Shaping a nanobody against CheD2

The target is CheD2, a probable chemoreceptor glutamine deamidase from Syntrophus aciditrophicus. The site spans strands rich in aromatic residues, nearby loops and a helix bearing two glutamates.

Target sequence: MNSKAIKPSCEYFLLPGYIFMSPEPYLISTVVGSSVAVALWDADSKLGGMLSFLYPFRESSAESTAIYGNVAITYMVRMFREEGAKKKNLRSQIFGGAESDCCEADQIAHENVKTARSVLKKHGIKVISEDVGGRLGRKIVYNTFQNEALIYKVNTLRNSDWYPYDGQGRQA

Starting nanobody: AVQLQASGGGFVQPGGSLRLSCAASGFTFSHYIMGWFRQAPGKEREFVSFIVFSGEKTDYADSVKGRFTISRDNSKNTVYLQMNSLRAEDTATYYCAAKTYFMYTGSGTTYTEYDYWGQGTQVTVSS

Folding the sequences together gives this model.
């Protein structure tokens, strides 16, 4: 990262199952293990956002929420389109999908990354960067003004590192 | 300093109409989602309507859908609430509110977490 980059004054801590979008410059922080975060950015207006999802896919139903990758990505693209962004001007970045020692978690990680790629391709949205797979978790700080992410690889993600902000209000 | 000034309230007969305005200053208005809320005496504040940054998306509480219309004029830094077919239960103090982001979970995540609030304008519908 260039040390002369403009720093956004606003910060947001993104939890799994959330989609966040703003035309203001933000630093969006999140942590991902087998989950996946997707940054989306409109080069014309500097509208930027990020989502985080836990599970790859859900068929349409009343339980279809942003914890599922296909739902979250499709809805975030619609949020950008409703603000006037054109798909051809959108740029995306994919983060996460770390593998674990558990077979089920390992399969979910692979399927999450595959879903993110597939859904973004289906919408015709360019993926300009990926930092996916491997065995290390990620702490991510995304600068929406510059469309740049800092990625910090860690062996273990603890709730106290990021998760006091889990969206359920049950931690300190 | 962000300031929101709501106006346009008053007394009206059932079935009548009022138009509320909320003038905004101290920020880039087009970067804000604007909302209207209301609070009747002895009741909790409730959501009425919101409008996104560009104005392309709006939503309404079920109790006002079809009767109220939210709009915005970004050149005048103003959001409006057109209230038609007013009823006694619409009597409340109406507040405008603003936030700089849109957040969604798919599970009915709330429109109530707004950063800035106006002081409100009184609407009284006599029955």
């Amino acid at each position: 990262m260039n040390s002369k980059a403009i720093k956004p004054s606003c910060e947001y801590f993104l939890l799994p199952g959330y989609i966040f979008m703003s035309p203001e410059p933000y630093l969006i922080s999140t942590v991902v293990g087998s989950s996946v975060a997707v940054a989306l950015w409109d080069a014309d207006s500097k509208l930027g956002g990020m989502l985080s999802f836990l599970y790859p896919f859900r068929e349409s139903s009343a339980e279809s929420t942003a914890i599922y990758g296909n739902v979250a990505i499709t809805y975030m693209v619609r949020m950008f389109r409703e603000e006037g962004a054109k798909k051809k001007n959108l740029r995306s970045q994919i983060f996460g999908g770390a593998e674990s020692d558990c077979c089920e978690a390992d399969q979910i990680a692979h399927e999450n990354v595959k879903t993110a790629r597939s859904v973004l391709k289906k919408h015709g949205i360019k993926v300009i960067s990926e930092d996916v797979g491997g065995r290390l978790g990620r702490k991510i700080v995304y600068n929406t003004f510059q469309n740049e992410a800092l990625i910090y690889k860690v062996n273990t993600l603890r709730n106290s590192d990021w998760y006091p902000y889990d969206g359920q209000g049950r931690q300190a | 300093a962000v300031q929101l000034q709501a106006s346009g309230g008053g007394f009206v007969q059932p079935g009548g109409s009022l138009r509320l305005s909320c003038a905004a200053s101290g920020f880039t208005f087009s970067h804000y989602i604007m909302g209207w809320f209301r609070q009747a005496p002895g009741k909790e504040r409730e959501f009425v309507s919101f409008i996104v940054f560009s104005g392309e998306k709006t939503d309404y509480a079920d109790s006002v859908k079809g009767r109220f219309t939210i709009s915005r004029d970004n050149s005048k830094n103003t959001v409006y609430l057109q209230m038609n077919s007013l009823r006694a239960e619409d009597t409340a103090t109406y507040y405008c509110a603003a936030k700089t982001y849109f957040m969604y979970t798919g599970s009915g995540t709330t429109y109530t977490e707004y950063d800035y609030w106006g002081q409100g304008t009184q609407v009284t519908v006599s029955s």

All structures and outcomes here are computed, and none is measured. Numbering runs sequentially along each chain rather than following an antibody scheme.

Initially, the binder's CDR1 sits at target Pro23 and Glu24, CDR2 faces helix residues Glu82 and Glu83, and CDR3 runs along the strand containing Ile19 and Met21. Each variant alters the baseline, the best binder so far, and is compared with it.

In the binder, Lys57 grazes target Tyr75 and Glu82, while Tyr104 rests on target Tyr75 and pairs backbones with Ile19. If only predicted binding gains count, does K57Q+Y104I qualify?

Result: It doesn't; predicted binding goes down. The variant cannot be placed reliably. Losing the aromatic ring may hurt, but neither substitution is tested alone.

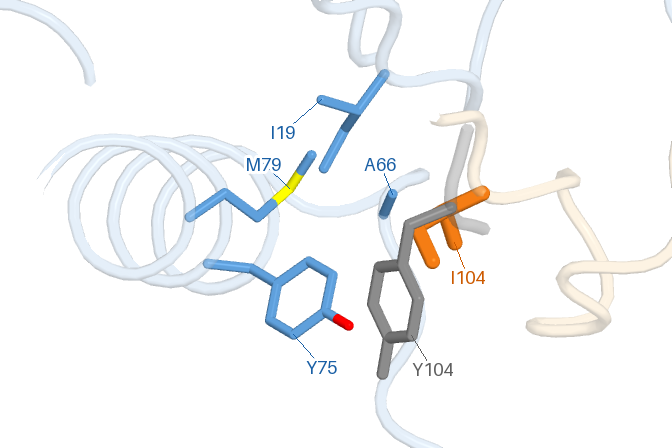
Y104I with target Ile19, Tyr75 and Met79, showing the old side chain gray, the new orange and target residues blue. The close-ups each come from a single predicted structure, whose polar contacts are dashed; a bond that most other predictions lack is treated as absent in the text.

Binder Phe53 lies against target Met21, Pro23 and Glu83, and Lys57 is near target Glu82. Is F53R+K57D expected to bind worse than the baseline?

Result: Yes, worse, with an uncertain pose. Arginine may suit the partly nonpolar patch poorly, or the glutamates may repel aspartate.

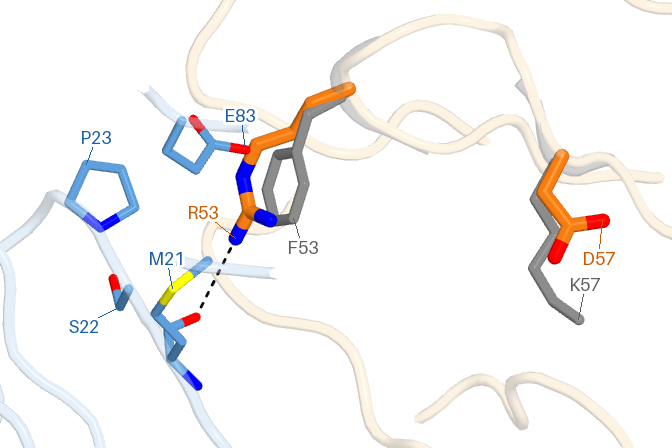
F53R+K57D with target Met21, Pro23 and Glu83, the old binder overlaid on the new pose.

Binder Glu56 and Lys57 both skim target Glu82, and the lysine also brushes Tyr75. Is predicted binding weaker or stronger with E56G+K57R?

Result: Much stronger, and this becomes the baseline. Arg57 forms a salt bridge with target Glu82 and a hydrogen bond with Tyr75, despite the target's positive Arg78 nearby. Gly56 makes little contact. Arginine's reach and the removal of an acid facing glutamates may both help.

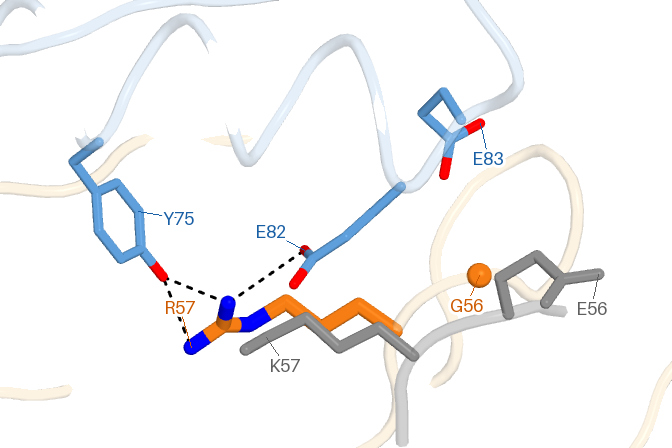
E56G+K57R with target Tyr75, Glu82 and Glu83.

Binder His31 touches target Pro23 and hydrogen-bonds to Glu24, while Val52 leans on target Glu83. Does H31R+V52M earn a place by improving predicted binding?

Result: It doesn't; predicted binding is about flat. Arg31 forms a salt bridge with target Glu24 and Met52 reaches target Met79, but binder Phe53 loses target Met21. Gains and losses may cancel.

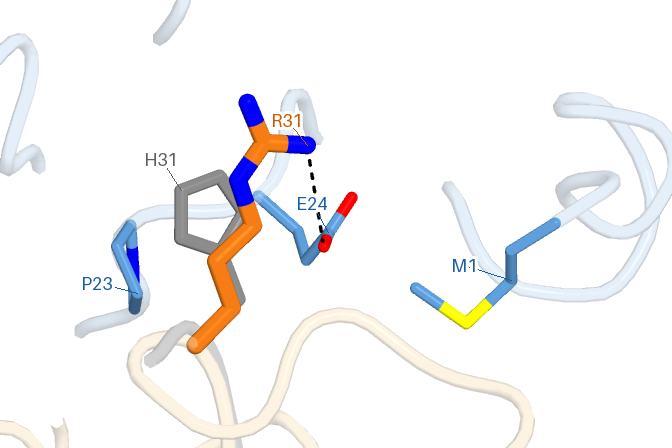
H31R with target Met1, Pro23 and Glu24.

Binder Arg57 engages target Tyr75 and Glu82, while Phe102 pairs backbones with target Met21 and contacts Met79. Does R57K+F102N fall below the baseline in modelled binding?

Result: Yes, far below, and no dependable pose emerges. Small, polar asparagine is probably a poor partner for methionines, though giving up arginine may also matter.

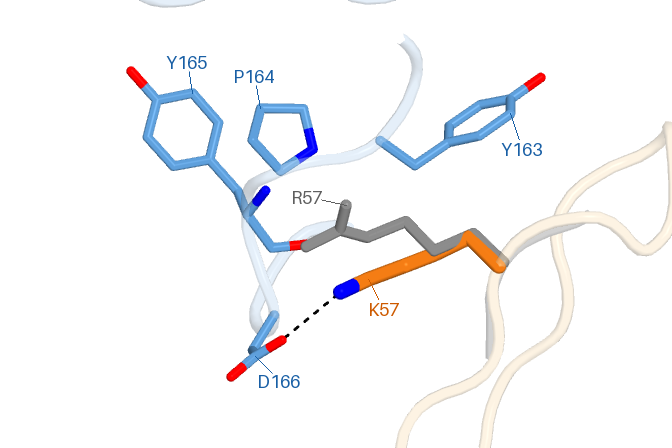
R57K with target Tyr163, Pro164, Tyr165 and Asp166, the old binder overlaid on the new pose.

Return to binder His31, against target Pro23 and Glu24. Weaker or stronger in the prediction: the binder with H31Y?

Result: Far weaker. The placement is too uncertain for contacts to explain why. Since arginine is tolerated in an earlier pair, tyrosine's shape or lack of positive charge may matter more than its size.

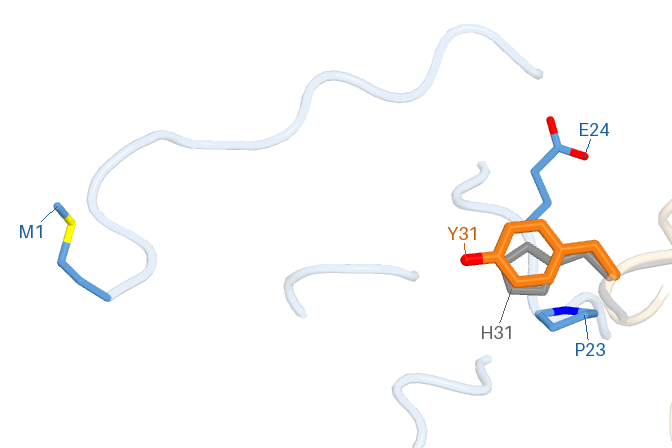
H31Y with target Met1, Pro23 and Glu24.

In CDR3, Phe102 nestles against target Met21 and Met79, and Met103 touches target Tyr18. Does F102Y+M103F qualify as an improvement?

Result: It doesn't; predicted binding drops sharply, leaving no trustworthy pose. A hydroxyl among methionines could be costly, as could a rigid ring at binder position 103.

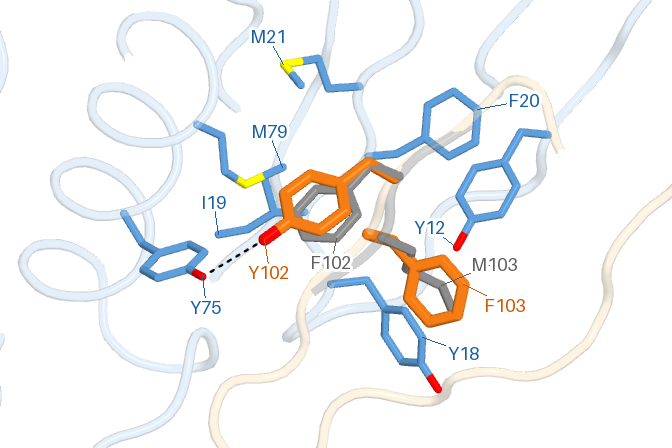
F102Y+M103F with target Tyr12, Tyr18, Phe20, Met21 and Met79.

Binder Val52 contacts target Glu83, and Met103 contacts target Tyr18. Is V52T+M103I predicted to bind worse than the baseline?

Result: No, it's far better, and both substitutions carry forward. Thr52 and the backbone of binder Phe53 now hydrogen-bond to target Glu83, while Ile103 meets target Tyr12, Tyr18 and Phe20. Threonine offers a hydroxyl in a valine-like shape, and branched isoleucine may fit the aromatic cluster better. Either could drive the gain.

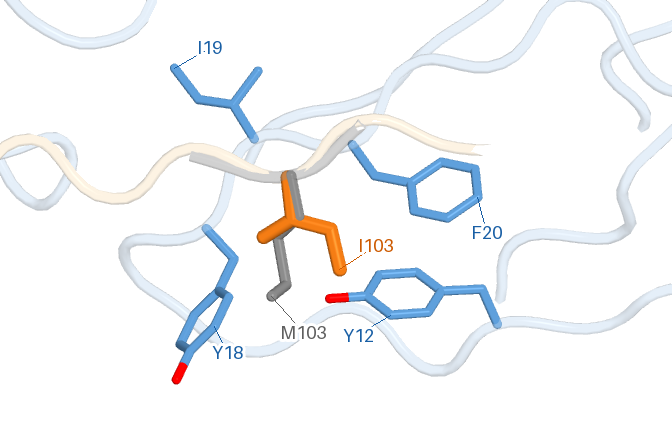
M103I with target Tyr12, Tyr18 and Phe20.

Binder Phe53 now lies on target Pro23 and Glu83. Should we expect weaker or stronger binding with F53M?

Result: Much weaker, by prediction. Met53 keeps both packing partners but loses the backbone hydrogen bond to Glu83, and the binder picks up contacts near the target's N-terminus. A flexible chain may be a poor substitute for a broad ring here.

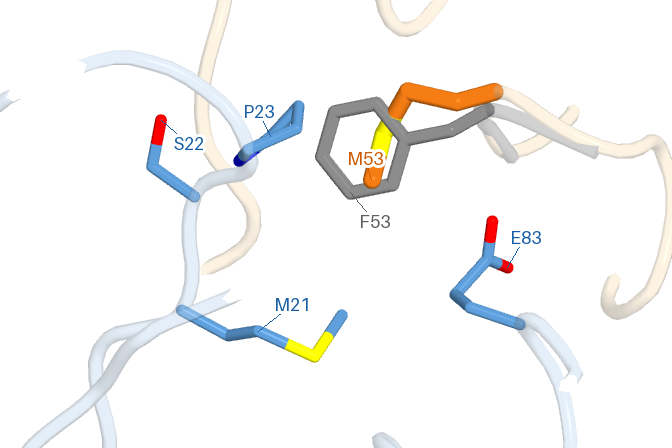
F53M with target Met21, Pro23 and Glu83.

Binder Ser54 hydrogen-bonds to target Glu83 through both backbone and side chain. Does S54K make the cut?

Result: It doesn't; computed binding stays about level. Lys54 retains only the backbone bond and forms no salt bridge. General attraction to the glutamates might offset the lost hydroxyl.

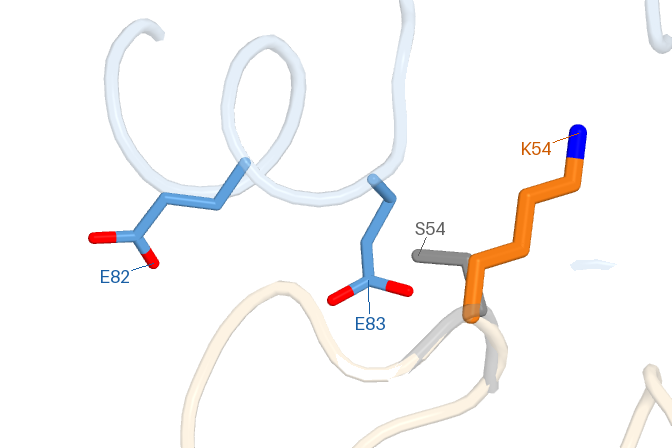
S54K with target Glu82 and Glu83.

Binder Gly56 scarcely reaches target Glu82 and Glu83. Is modelled binding worse with G56N?

Result: Yes, worse. Binder Asn56 and Ser54 gain hydrogen bonds to the backbone of target Glu82, while Phe53 loses its bond to target Glu83. These contacts don't settle the cause; perhaps the loop benefits from glycine's flexibility.

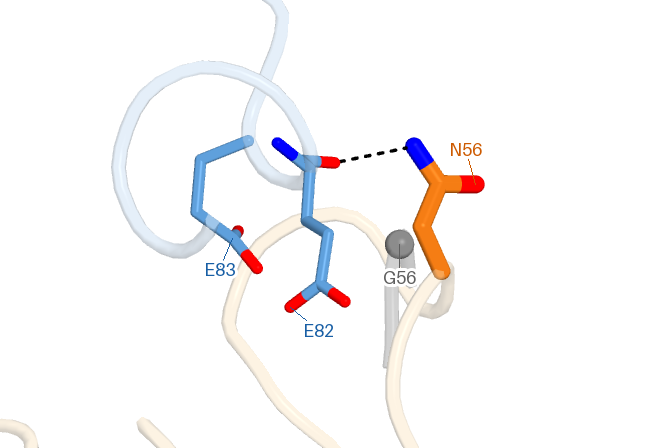
G56N with target Glu82 and Glu83.

Consider binder Phe53 again, resting on target Pro23 and Glu83. Weaker or stronger: predicted binding with F53W?

Result: Stronger, so it joins the baseline. Trp53 spans target Met21, Pro23, Leu47 and Glu83, and binder Arg57 and Phe102 add packing against the helix. The backbone bond to Glu83 disappears, as it does with methionine, suggesting that aromatic surface matters more than that bond.

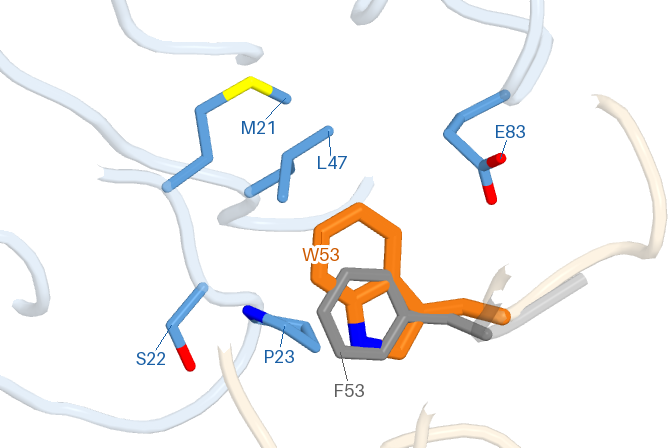
F53W with target Met21, Pro23, Leu47 and Glu83.

Binder Tyr104 lies against target Ile19 and Tyr75, while Thr105 touches target Tyr18 and pairs backbones with Ala66. Is Y104E+T105Q worth keeping?

Result: It isn't; predicted binding falls steeply. Glu104 keeps its partners and adds a hydrogen bond to target Tyr75, but Gln105 loses the bond to target Ala66, and binder Arg57 loses its salt bridge. Together the substitutions may unsettle both CDR3 and CDR2.

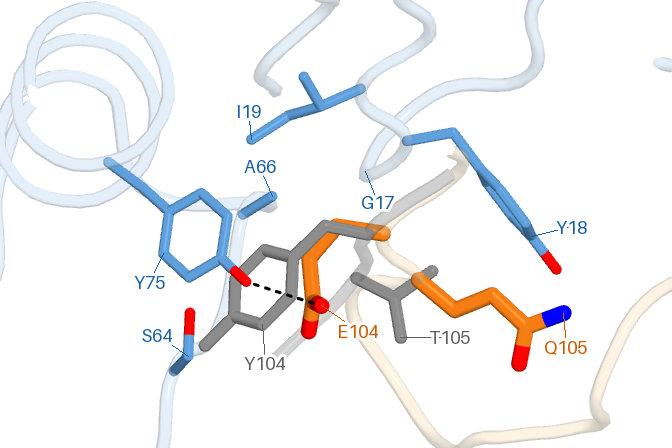
Y104E+T105Q with target Tyr18, Ile19, Ala66 and Tyr75.

Binder Ser54 bonds to target Glu83, and Ile103 sits among target Tyr12, Tyr18 and Phe20. Is S54H+I103L expected to bind worse than the baseline?

Result: No, they're comparable, and the baseline stands. His54 keeps the backbone bond, while Leu103 keeps the aromatic partners and adds target Gln171. The essential contacts seem to survive.

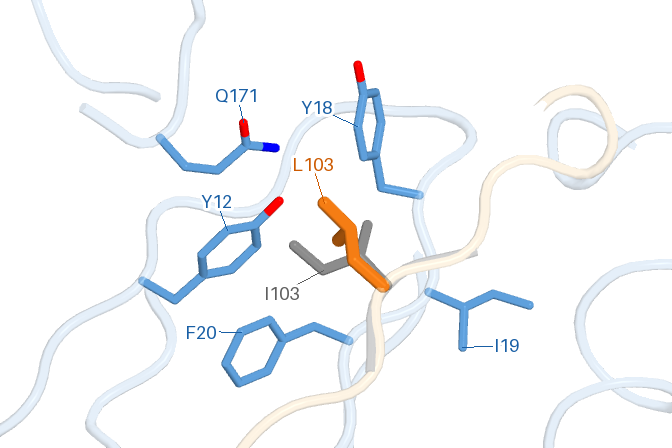
I103L with target Tyr12, Tyr18, Phe20 and Gln171.

The best design overall carries V52T+F53W+E56G+K57R+M103I and is predicted to bind far better than the start, with a confidently modelled interface.

Final sequence: AVQLQASGGGFVQPGGSLRLSCAASGFTFSHYIMGWFRQAPGKEREFVSFITWSGGRTDYADSVKGRFTISRDNSKNTVYLQMNSLRAEDTATYYCAAKTYFIYTGSGTTYTEYDYWGQGTQVTVSS

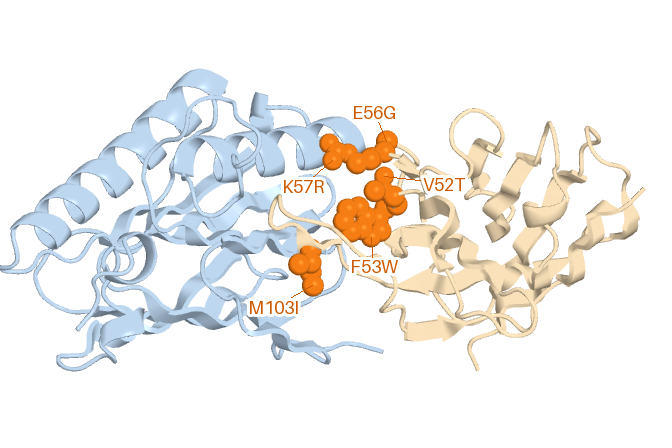
The final complex, with the target pale blue, the binder pale orange and side chains that differ from the start as orange spheres.

What, then, does this target want? In CDR3, the predictions favor backbone pairing with target Ile19, Met21 and Ala66, supported by binder Phe102, Tyr104 and Thr105, with isoleucine or leucine at 103 against the aromatic cluster. In CDR2, they favor a large aromatic at 53, glycine at 56, threonine at 52 for target Glu83, and arginine at 57 for target Glu82 and Tyr75. Binder position 54 is more forgiving. The preferences at 52, 57 and throughout CDR3 rest on paired substitutions, so they are less certain.

The predictions argue against tyrosine in place of binder His31, methionine at 53 and asparagine at 56, and against the pairs that remove an aromatic ring from 53, 102 or 104 or enlarge both 102 and 103.